The binder covered a surface of interleukin-1 family member 10 made of strands, loops and helical segments, where several arginines lay among nonpolar and aromatic side chains.

Target sequence: MCSLPMARYYIIKDADQKVLYIRDGQLLVGDPDVDKCSAEKICILPNRDLDRTKVPILLGTQGGSRCLACVETEAGPSLQLEDVNIEDLYKGGEEATRFTFFQSSLGSAFRLEAAAWPGWFVSGPAEPEQPVQLTKESEPTARTEFYFEQSR

Starting design, a helical minibinder of 88 residues: GKYDGLKEMTLKNVVDVMMDVMEEIDRERFIEEAERLAGPGAKEVAWREMRRRILRKIKNKRLRRQAIRTIEKEREVLKRVFYSYMFQ

Folding the sequences together gives this model.
Amino acid sequence: MCSLPMARYYIIKDADQKVLYIRDGQLLVGDPDVDKCSAEKICILPNRDLDRTKVPILLGTQGGSRCLACVETEAGPSLQLEDVNIEDLYKGGEEATRFTFFQSSLGSAFRLEAAAWPGWFVSGPAEPEQPVQLTKESEPTARTEFYFEQSR
Amino acid sequence: GKYDGLKEMTLKNVVDVMMDVMEEIDRERFIEEAERLAGPGAKEVAWREMRRRILRKIKNKRLRRQAIRTIEKEREVLKRVFYSYMFQ
């Protein structure tokens, strides 16, 4: 686990109680009762180089060795896990904007807006065993609300 | 002190001091102490203690007075940022 004092660990759930988890190098959403998955403890650290009042955060795997990243594809911006140490992003030296999400509150839920693509939010797919993705804010069926449960 | 080279204590700079304080403290013990003292009022007690520690880190008296004014002006923004990192 990352030893930095600012590191926080959460189990992240969607509105349907599905959990974020790792399988085959991908960050997926699944029902632990049905899909033979167990929640990943997501490591969260702030990005101190961006507007701190917008709550910019980095999201990594529990060990901190891979981080959620925004990438450009022919179909638009998308998400993937990359082999980058979250502590290295936190301490600087590498451009971290494509690994950064602005955490905003919506009631008791949170949304995660990609810092590199304003107006695009992390969303859980409707289809089972599909990775998390980015969707436009205007998309009415997007599942962009998440609940953070402190793990410790 | 560390902040004496700053021209002024803007909102950005006050948040930087706050994050430096967060790096120095044990979050769980800090929150447990606030809960012990106040129970349901723990968030406000924790914020008051964080404010005190922010101001203590600013050794330059002019900058500290500016920080006091900035904290009063931007209290809700600073509390929201503080709670996001400490109480979520």

All structures and binding effects here came from computation, not measurement. Each mutant was made from the best design so far, called the working design, and compared with it.

## Mutant 1

With E28Q, V77L and Q88D, predicted affinity fell steeply. Binder Q88 had rested against target Y10, F110 and F148 and hydrogen-bonded to target Q103, so a short, charged aspartate may have suited that aromatic patch poorly. The mutant could not be placed reliably, leaving its contacts unknown.

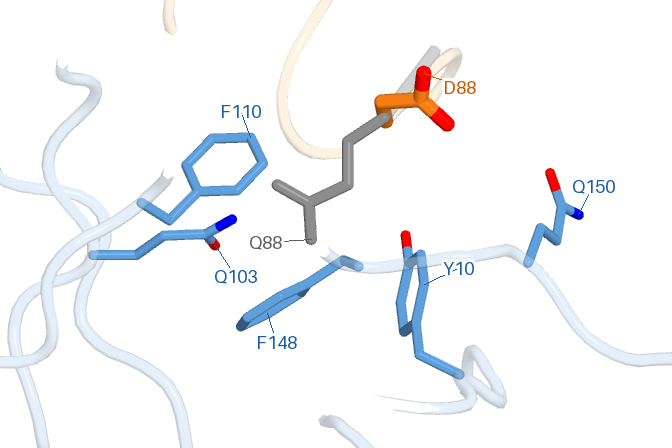
Q88D beside target Y10, Q103, F110 and F148, with the old side chain gray, the new one orange and target residues blue. Each close-up shows one of several predicted models, with close polar atoms joined by dashes; the text counts only contacts that most of the models share.

## Mutant 2

Following D16E and D20N, the binder was predicted to bind far more weakly. Both aspartates, in helix 1, had formed salt bridges with target R48, and D16 another with target R52. No dependable complex emerged, but lengthening one acid and neutralizing the other plausibly upset this pairing.

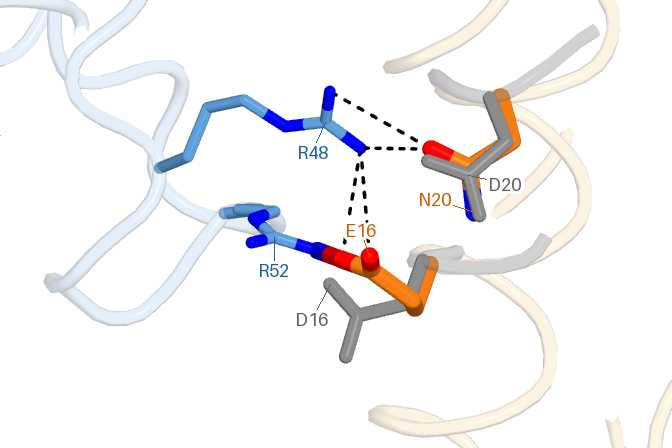
D16E and D20N beside target R48 and R52.

## Mutant 3

E23F and E28L likely made a much poorer binder. Binder E23 had touched target M6, paired with target R48 and hydrogen-bonded to target Y90. Phenylalanine could supply neither polar interaction, a possible cause, although the new arrangement was uncertain.

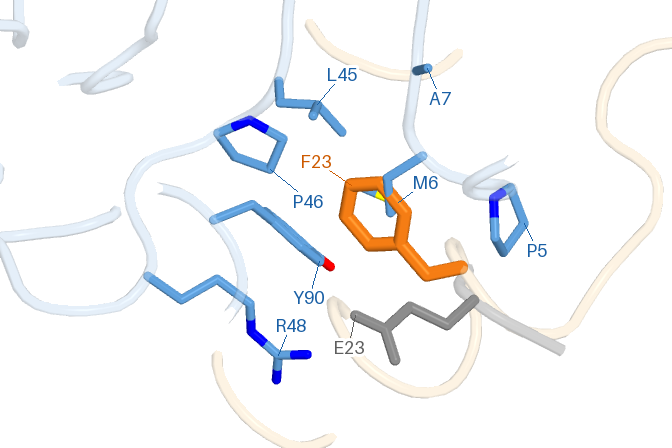
E23F laid onto the earlier design's pose, near target M6, R48 and Y90.

## Mutant 4

D16Y with E28Y was likely a major setback. Tyrosine removed the charge that binder D16 had offered target R48 and R52, while binder E28 had only grazed target R152. The first change seemed the likelier cause, but there was no trustworthy structure to check.

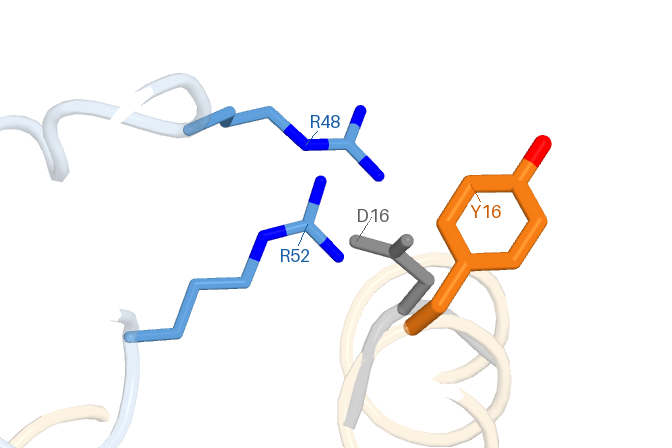
D16Y beside target R48 and R52.

## Mutant 5

Upon R27E, V81A and S84V, the complex was predicted to form far less readily. Binder R27, in helix 2, had lain against target R8 despite their like charges and hydrogen-bonded to target Q150. In helix 4, binder V81 and S84 had touched target T53 and V55, respectively. The new geometry was unresolved, but lost packing may have outweighed any benefit of reversing the charge.

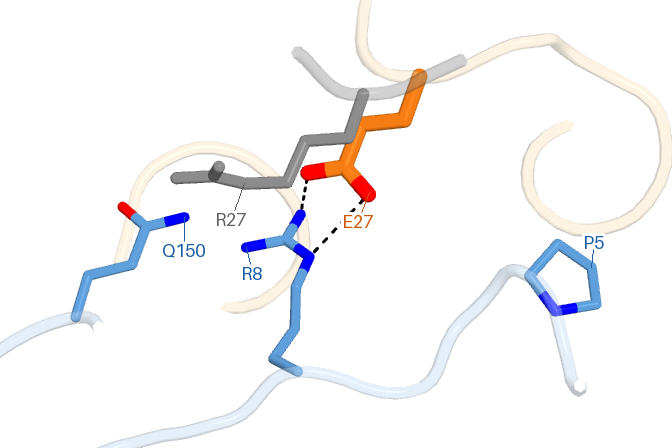
R27E beside target P5, R8 and Q150.

## Mutant 6

For V15L, M19K and V81I, computed affinity declined sharply. Binder M19 had nestled against target R48 and R52, where a lysine would probably be repelled. With three mutations and no reliable placement, that remained an inference.

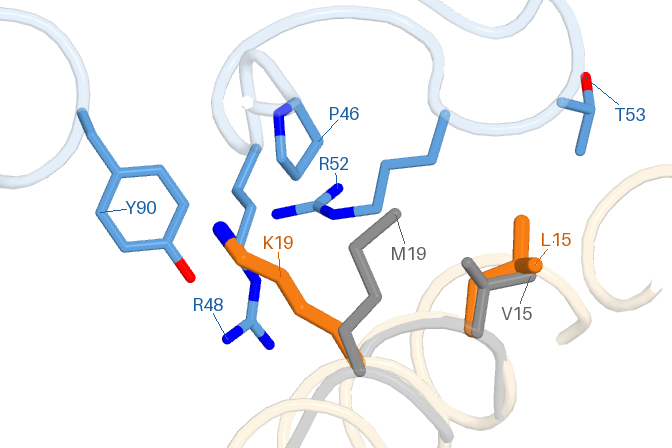
M19K and V15L laid onto the earlier design's pose, near target P46, R48 and R52.

## Mutant 7

Following D16E, S84V and Q88M, modelled binding was weaker. Binder E16 kept both salt bridges but lost a backbone hydrogen bond with target R48, and binder V84 still met target V55. Binder M88 covered the aromatic patch without the hydrogen bond to target Q103, and binder Y85 lost contact with target M6. The missing hydrogen bonds may have contributed.

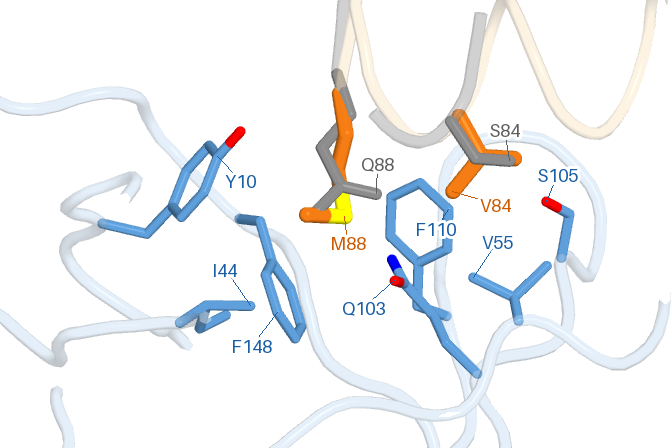
Q88M and S84V near target Y10, V55, Q103, F110 and F148.

## Mutant 8

M22F, E28R and Q88K likely gave a poorer binder. Binder F22 still touched target M6, binder K88 kept the glutamine's contacts, and binder R28 had no steady partner. The cost may have arisen elsewhere: binder D16 lost its salt bridge to target R48, and binder M19 and Y85 parted from target R52 and M6, respectively.

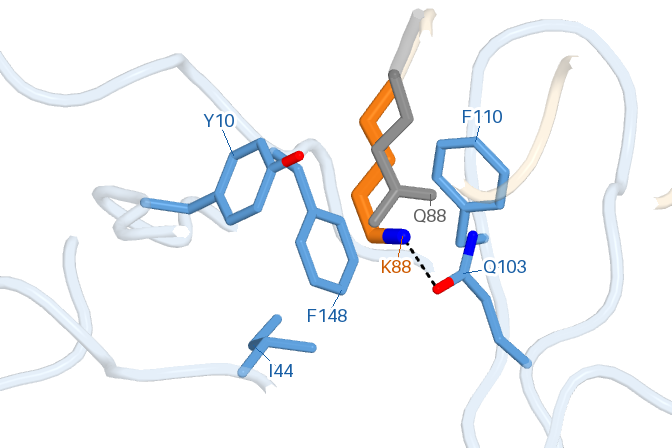
Q88K beside target Y10, Q103, F110 and F148.

## Mutant 9

D20G with M22Q was likely a large step back. The mutations removed an acid paired with target R48 and made the side chain facing target M6 polar. Glycine may also have loosened helix 1, though no credible model of the complex was obtained.

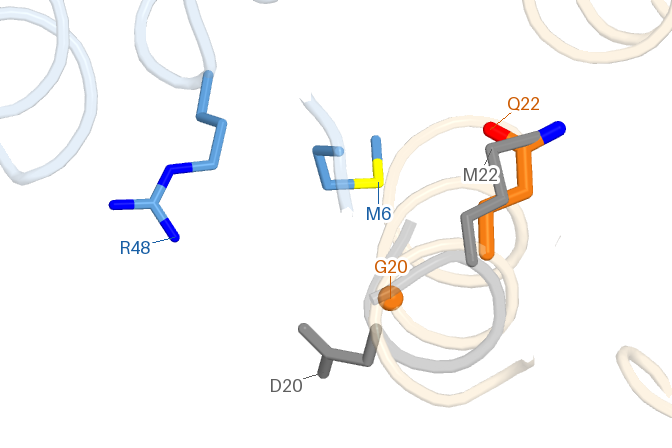
M22Q and D20G beside target M6 and R48.

## Mutant 10

Upon D20P, R27M and V81I, the complex was expected to form much less readily. Proline could not replace the salt bridge to target R48 and probably distorted helix 1, while methionine was a poor substitute in the hydrogen bond to target Q150. The new contacts could not be established.

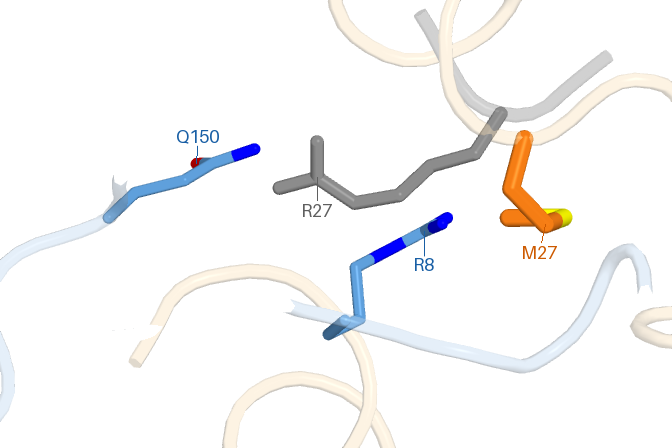
R27M beside target R8 and Q150.

## Mutant 11

With L11K, E23R and E28A, predicted affinity dropped far below the working design's. Binder L11 had touched target T53, and binder E23 had paired with target R48. No placement was convincing, but all three mutations made the binder more positive, which presumably suited this arginine-rich surface badly.

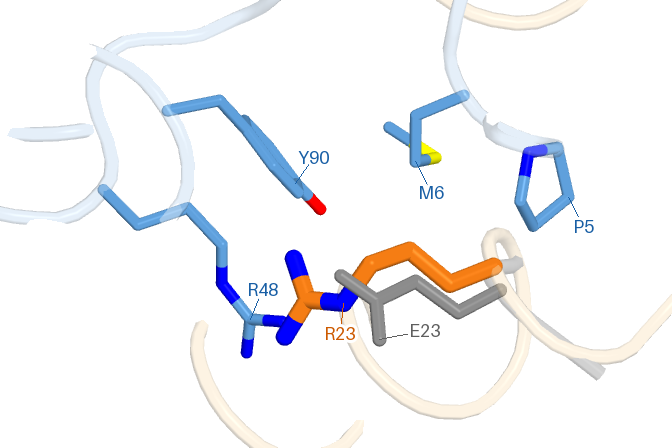
E23R laid onto the earlier design's pose, near target M6, R48 and Y90.

## Mutant 12

Following E23D and Q88R, the binder was predicted to bind more weakly. Binder D23 kept the glutamate's partners, adding contact with target P5 and a hydrogen bond to the backbone of target M6. Binder R88 added a hydrogen bond to target Y10. However, binder Y85 lost its contact with target M6 and its backbone hydrogen bond with target R8, which perhaps outweighed the local gains.

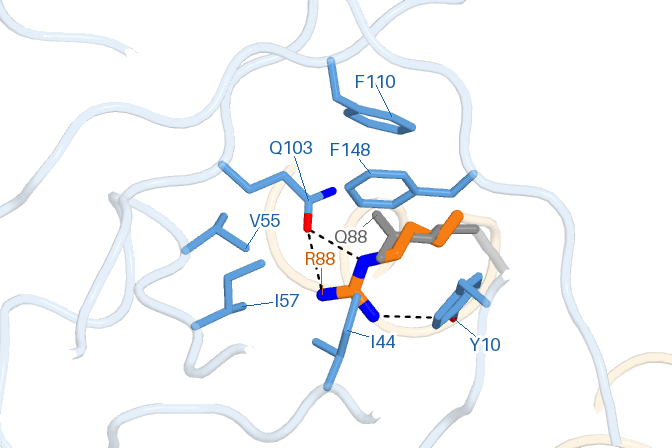
Q88R beside target Y10, Q103, F110 and F148.

## Mutant 13

V15D, M19Y and E23M likely produced a far poorer binder. Aspartate replaced a nonpolar contact with target R52, and methionine removed the acid that had engaged target R48 and Y90. Without a dependable structure, the part played by the ring at binder position 19 could not be judged.

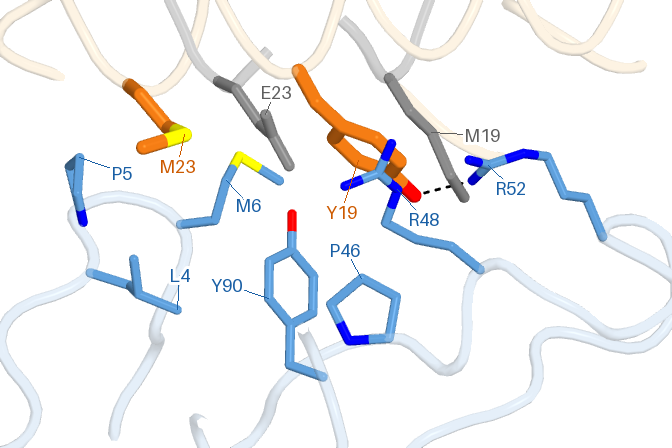
M19Y and E23M near target M6, P46, R48, R52 and Y90.

## Mutant 14

E23D, R27Q and Y85H were likely a severe setback. Binder Y85 had lain against target M6, P46 and V55, a nonpolar cluster that the smaller, more polar histidine might cover less well. The binding mode was uncertain, and the other two mutations may have shared the blame.

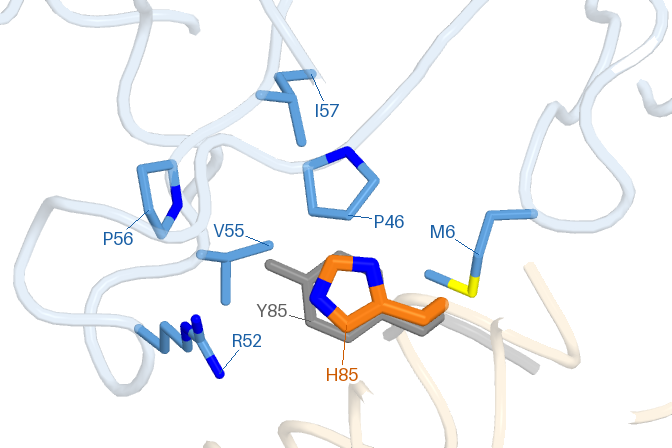
Y85H beside target M6, P46 and V55.

## Mutant 15

Upon M19F and R27Y, the complex was predicted to form far more readily. Binder F19 kept the methionine's contacts with target R48 and R52 and also reached target M6 and P46. Binder Y27 still lay against target R8 and hydrogen-bonded to target Q150, now without a like charge. Aromatic rings stack well on arginine, so better packing and less repulsion may both have helped, though neither mutation was tested alone.

The gain came even though binder L11 left target T53, and binder D16 lost its salt bridge to target R48 and its packing against target R52. This mutant became the working design.

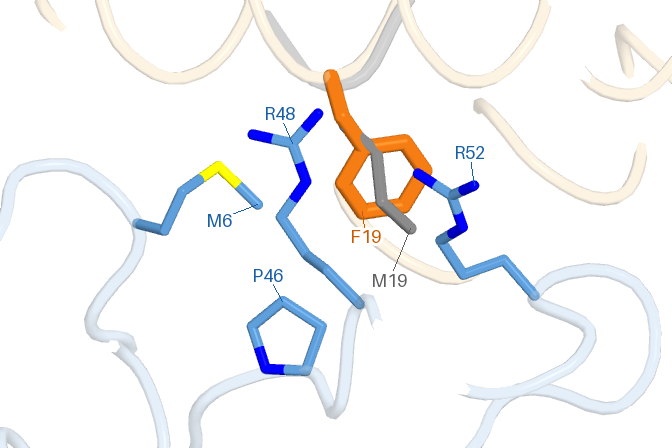
M19F beside target M6, P46, R48 and R52.

## Mutant 16

For K2E, I31L and A38G, computed affinity was about that of the working design. These binder positions, one in a loop and two in helix 2, had no steady target contact before or after, consistent with the lack of effect. The mutant was not kept.

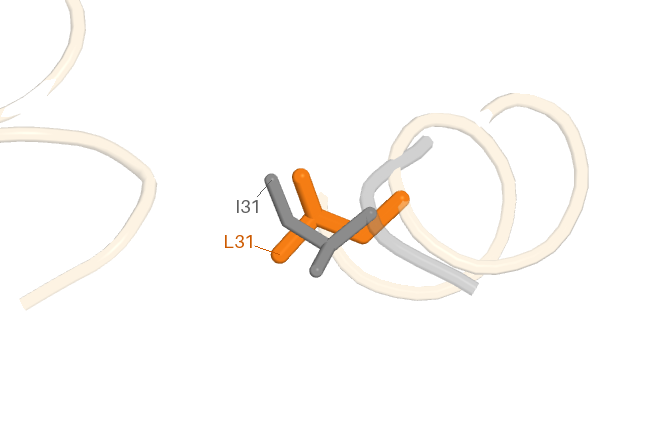
I31L, with no target residue close enough to be drawn.

## Mutant 17

Following E23I and R80Q, modelled binding was much weaker. Isoleucine could not make the polar bonds to target R48 and Y90, and glutamine may have been too short to reach the backbone of target T53 as binder R80 had. The complex was too uncertain to confirm either idea.

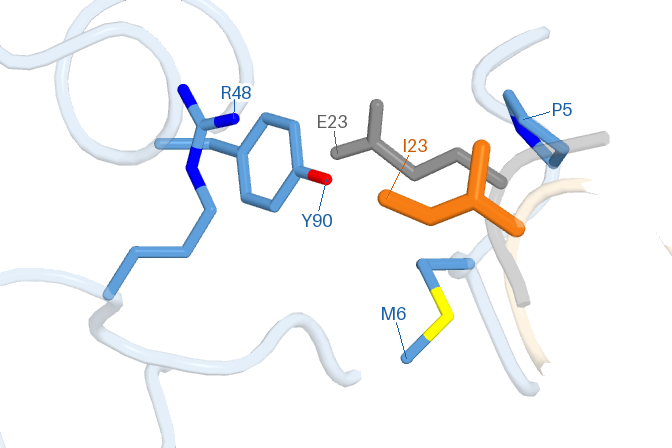
E23I beside target M6, R48 and Y90.

## Mutant 18

K12Y and E28D likely made a poorer binder. Binder Y12 touched target D51 and removed a positive charge near target R52, while binder D28 had no steady partner. Binder L11 and D16 regained contacts with target T53 and R48, and binder Y85 hydrogen-bonded to the backbone of target P56, but binder F19 lost target M6. These mostly favorable-looking changes did not readily explain the decline.

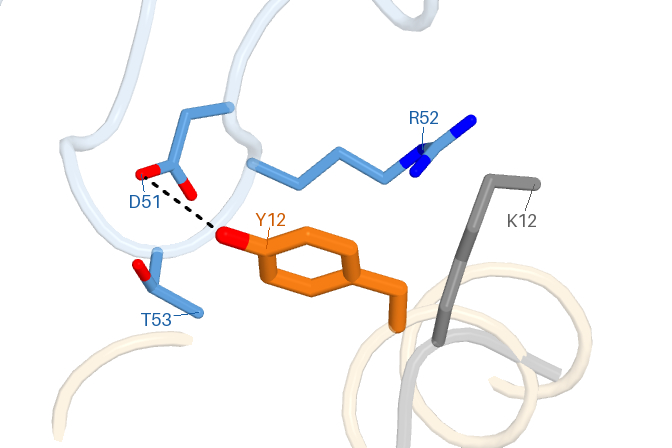
K12Y beside target D51, R52 and T53.

## Mutant 19

V15L, I31L and M50L were likely an improvement. Binder L15 stayed against target R52, and both it and binder K12 gained backbone hydrogen bonds with that arginine. Binder L31 and L50, in helices 2 and 3, made no steady target contact. A better fit around target R52 was a plausible cause, though V15L was not isolated. All three mutations were carried forward.

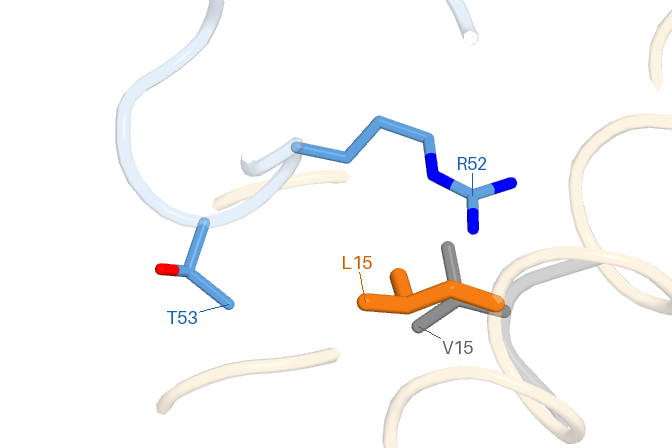
V15L beside target R52 and T53.

## The resulting design

The best design overall was mutant 19, which carried V15L, M19F, R27Y, I31L and M50L and was predicted to bind far better than the start.

Final sequence: GKYDGLKEMTLKNVLDVMFDVMEEIDYERFLEEAERLAGPGAKEVAWRELRRRILRKIKNKRLRRQAIRTIEKEREVLKRVFYSYMFQ

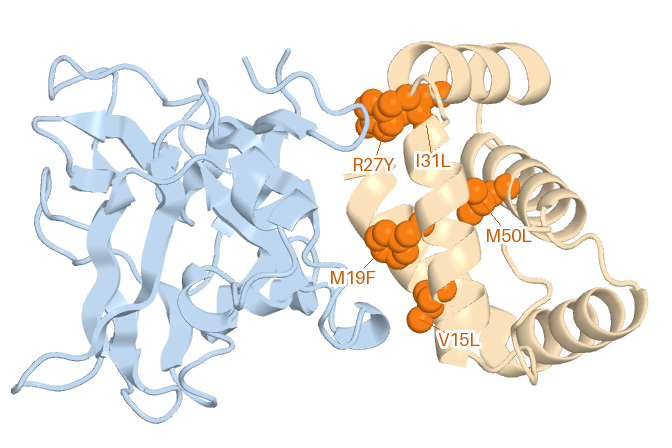
The whole final complex, with the target pale blue, the binder pale orange and side chains that differ from the start as orange spheres.

## What the target wanted

The predictions favored meeting the target's arginines with both rings and acids, although every mutation came with others, so single-position preferences were inferred. The favored binder had phenylalanine at 19 against target M6, P46, R48 and R52, tyrosine at 27 against target R8 and Q150, and leucine at 15 beside target R52. Its acids D16, D20 and E23 paired with target R52 or R48, and its M22 covered target M6.

Toward the C-terminus, the predictions favored keeping binder V77, R80 and V81 around target T53, binder S84 on target V55, binder Y85 on target P46, and the neutral, hydrogen-bonding binder Q88 at the aromatic patch. They disfavored mutants that removed or resized the three acids, added positive charge near target R48 and R52, put glycine or proline in helix 1, or replaced binder Q88, especially with aspartate.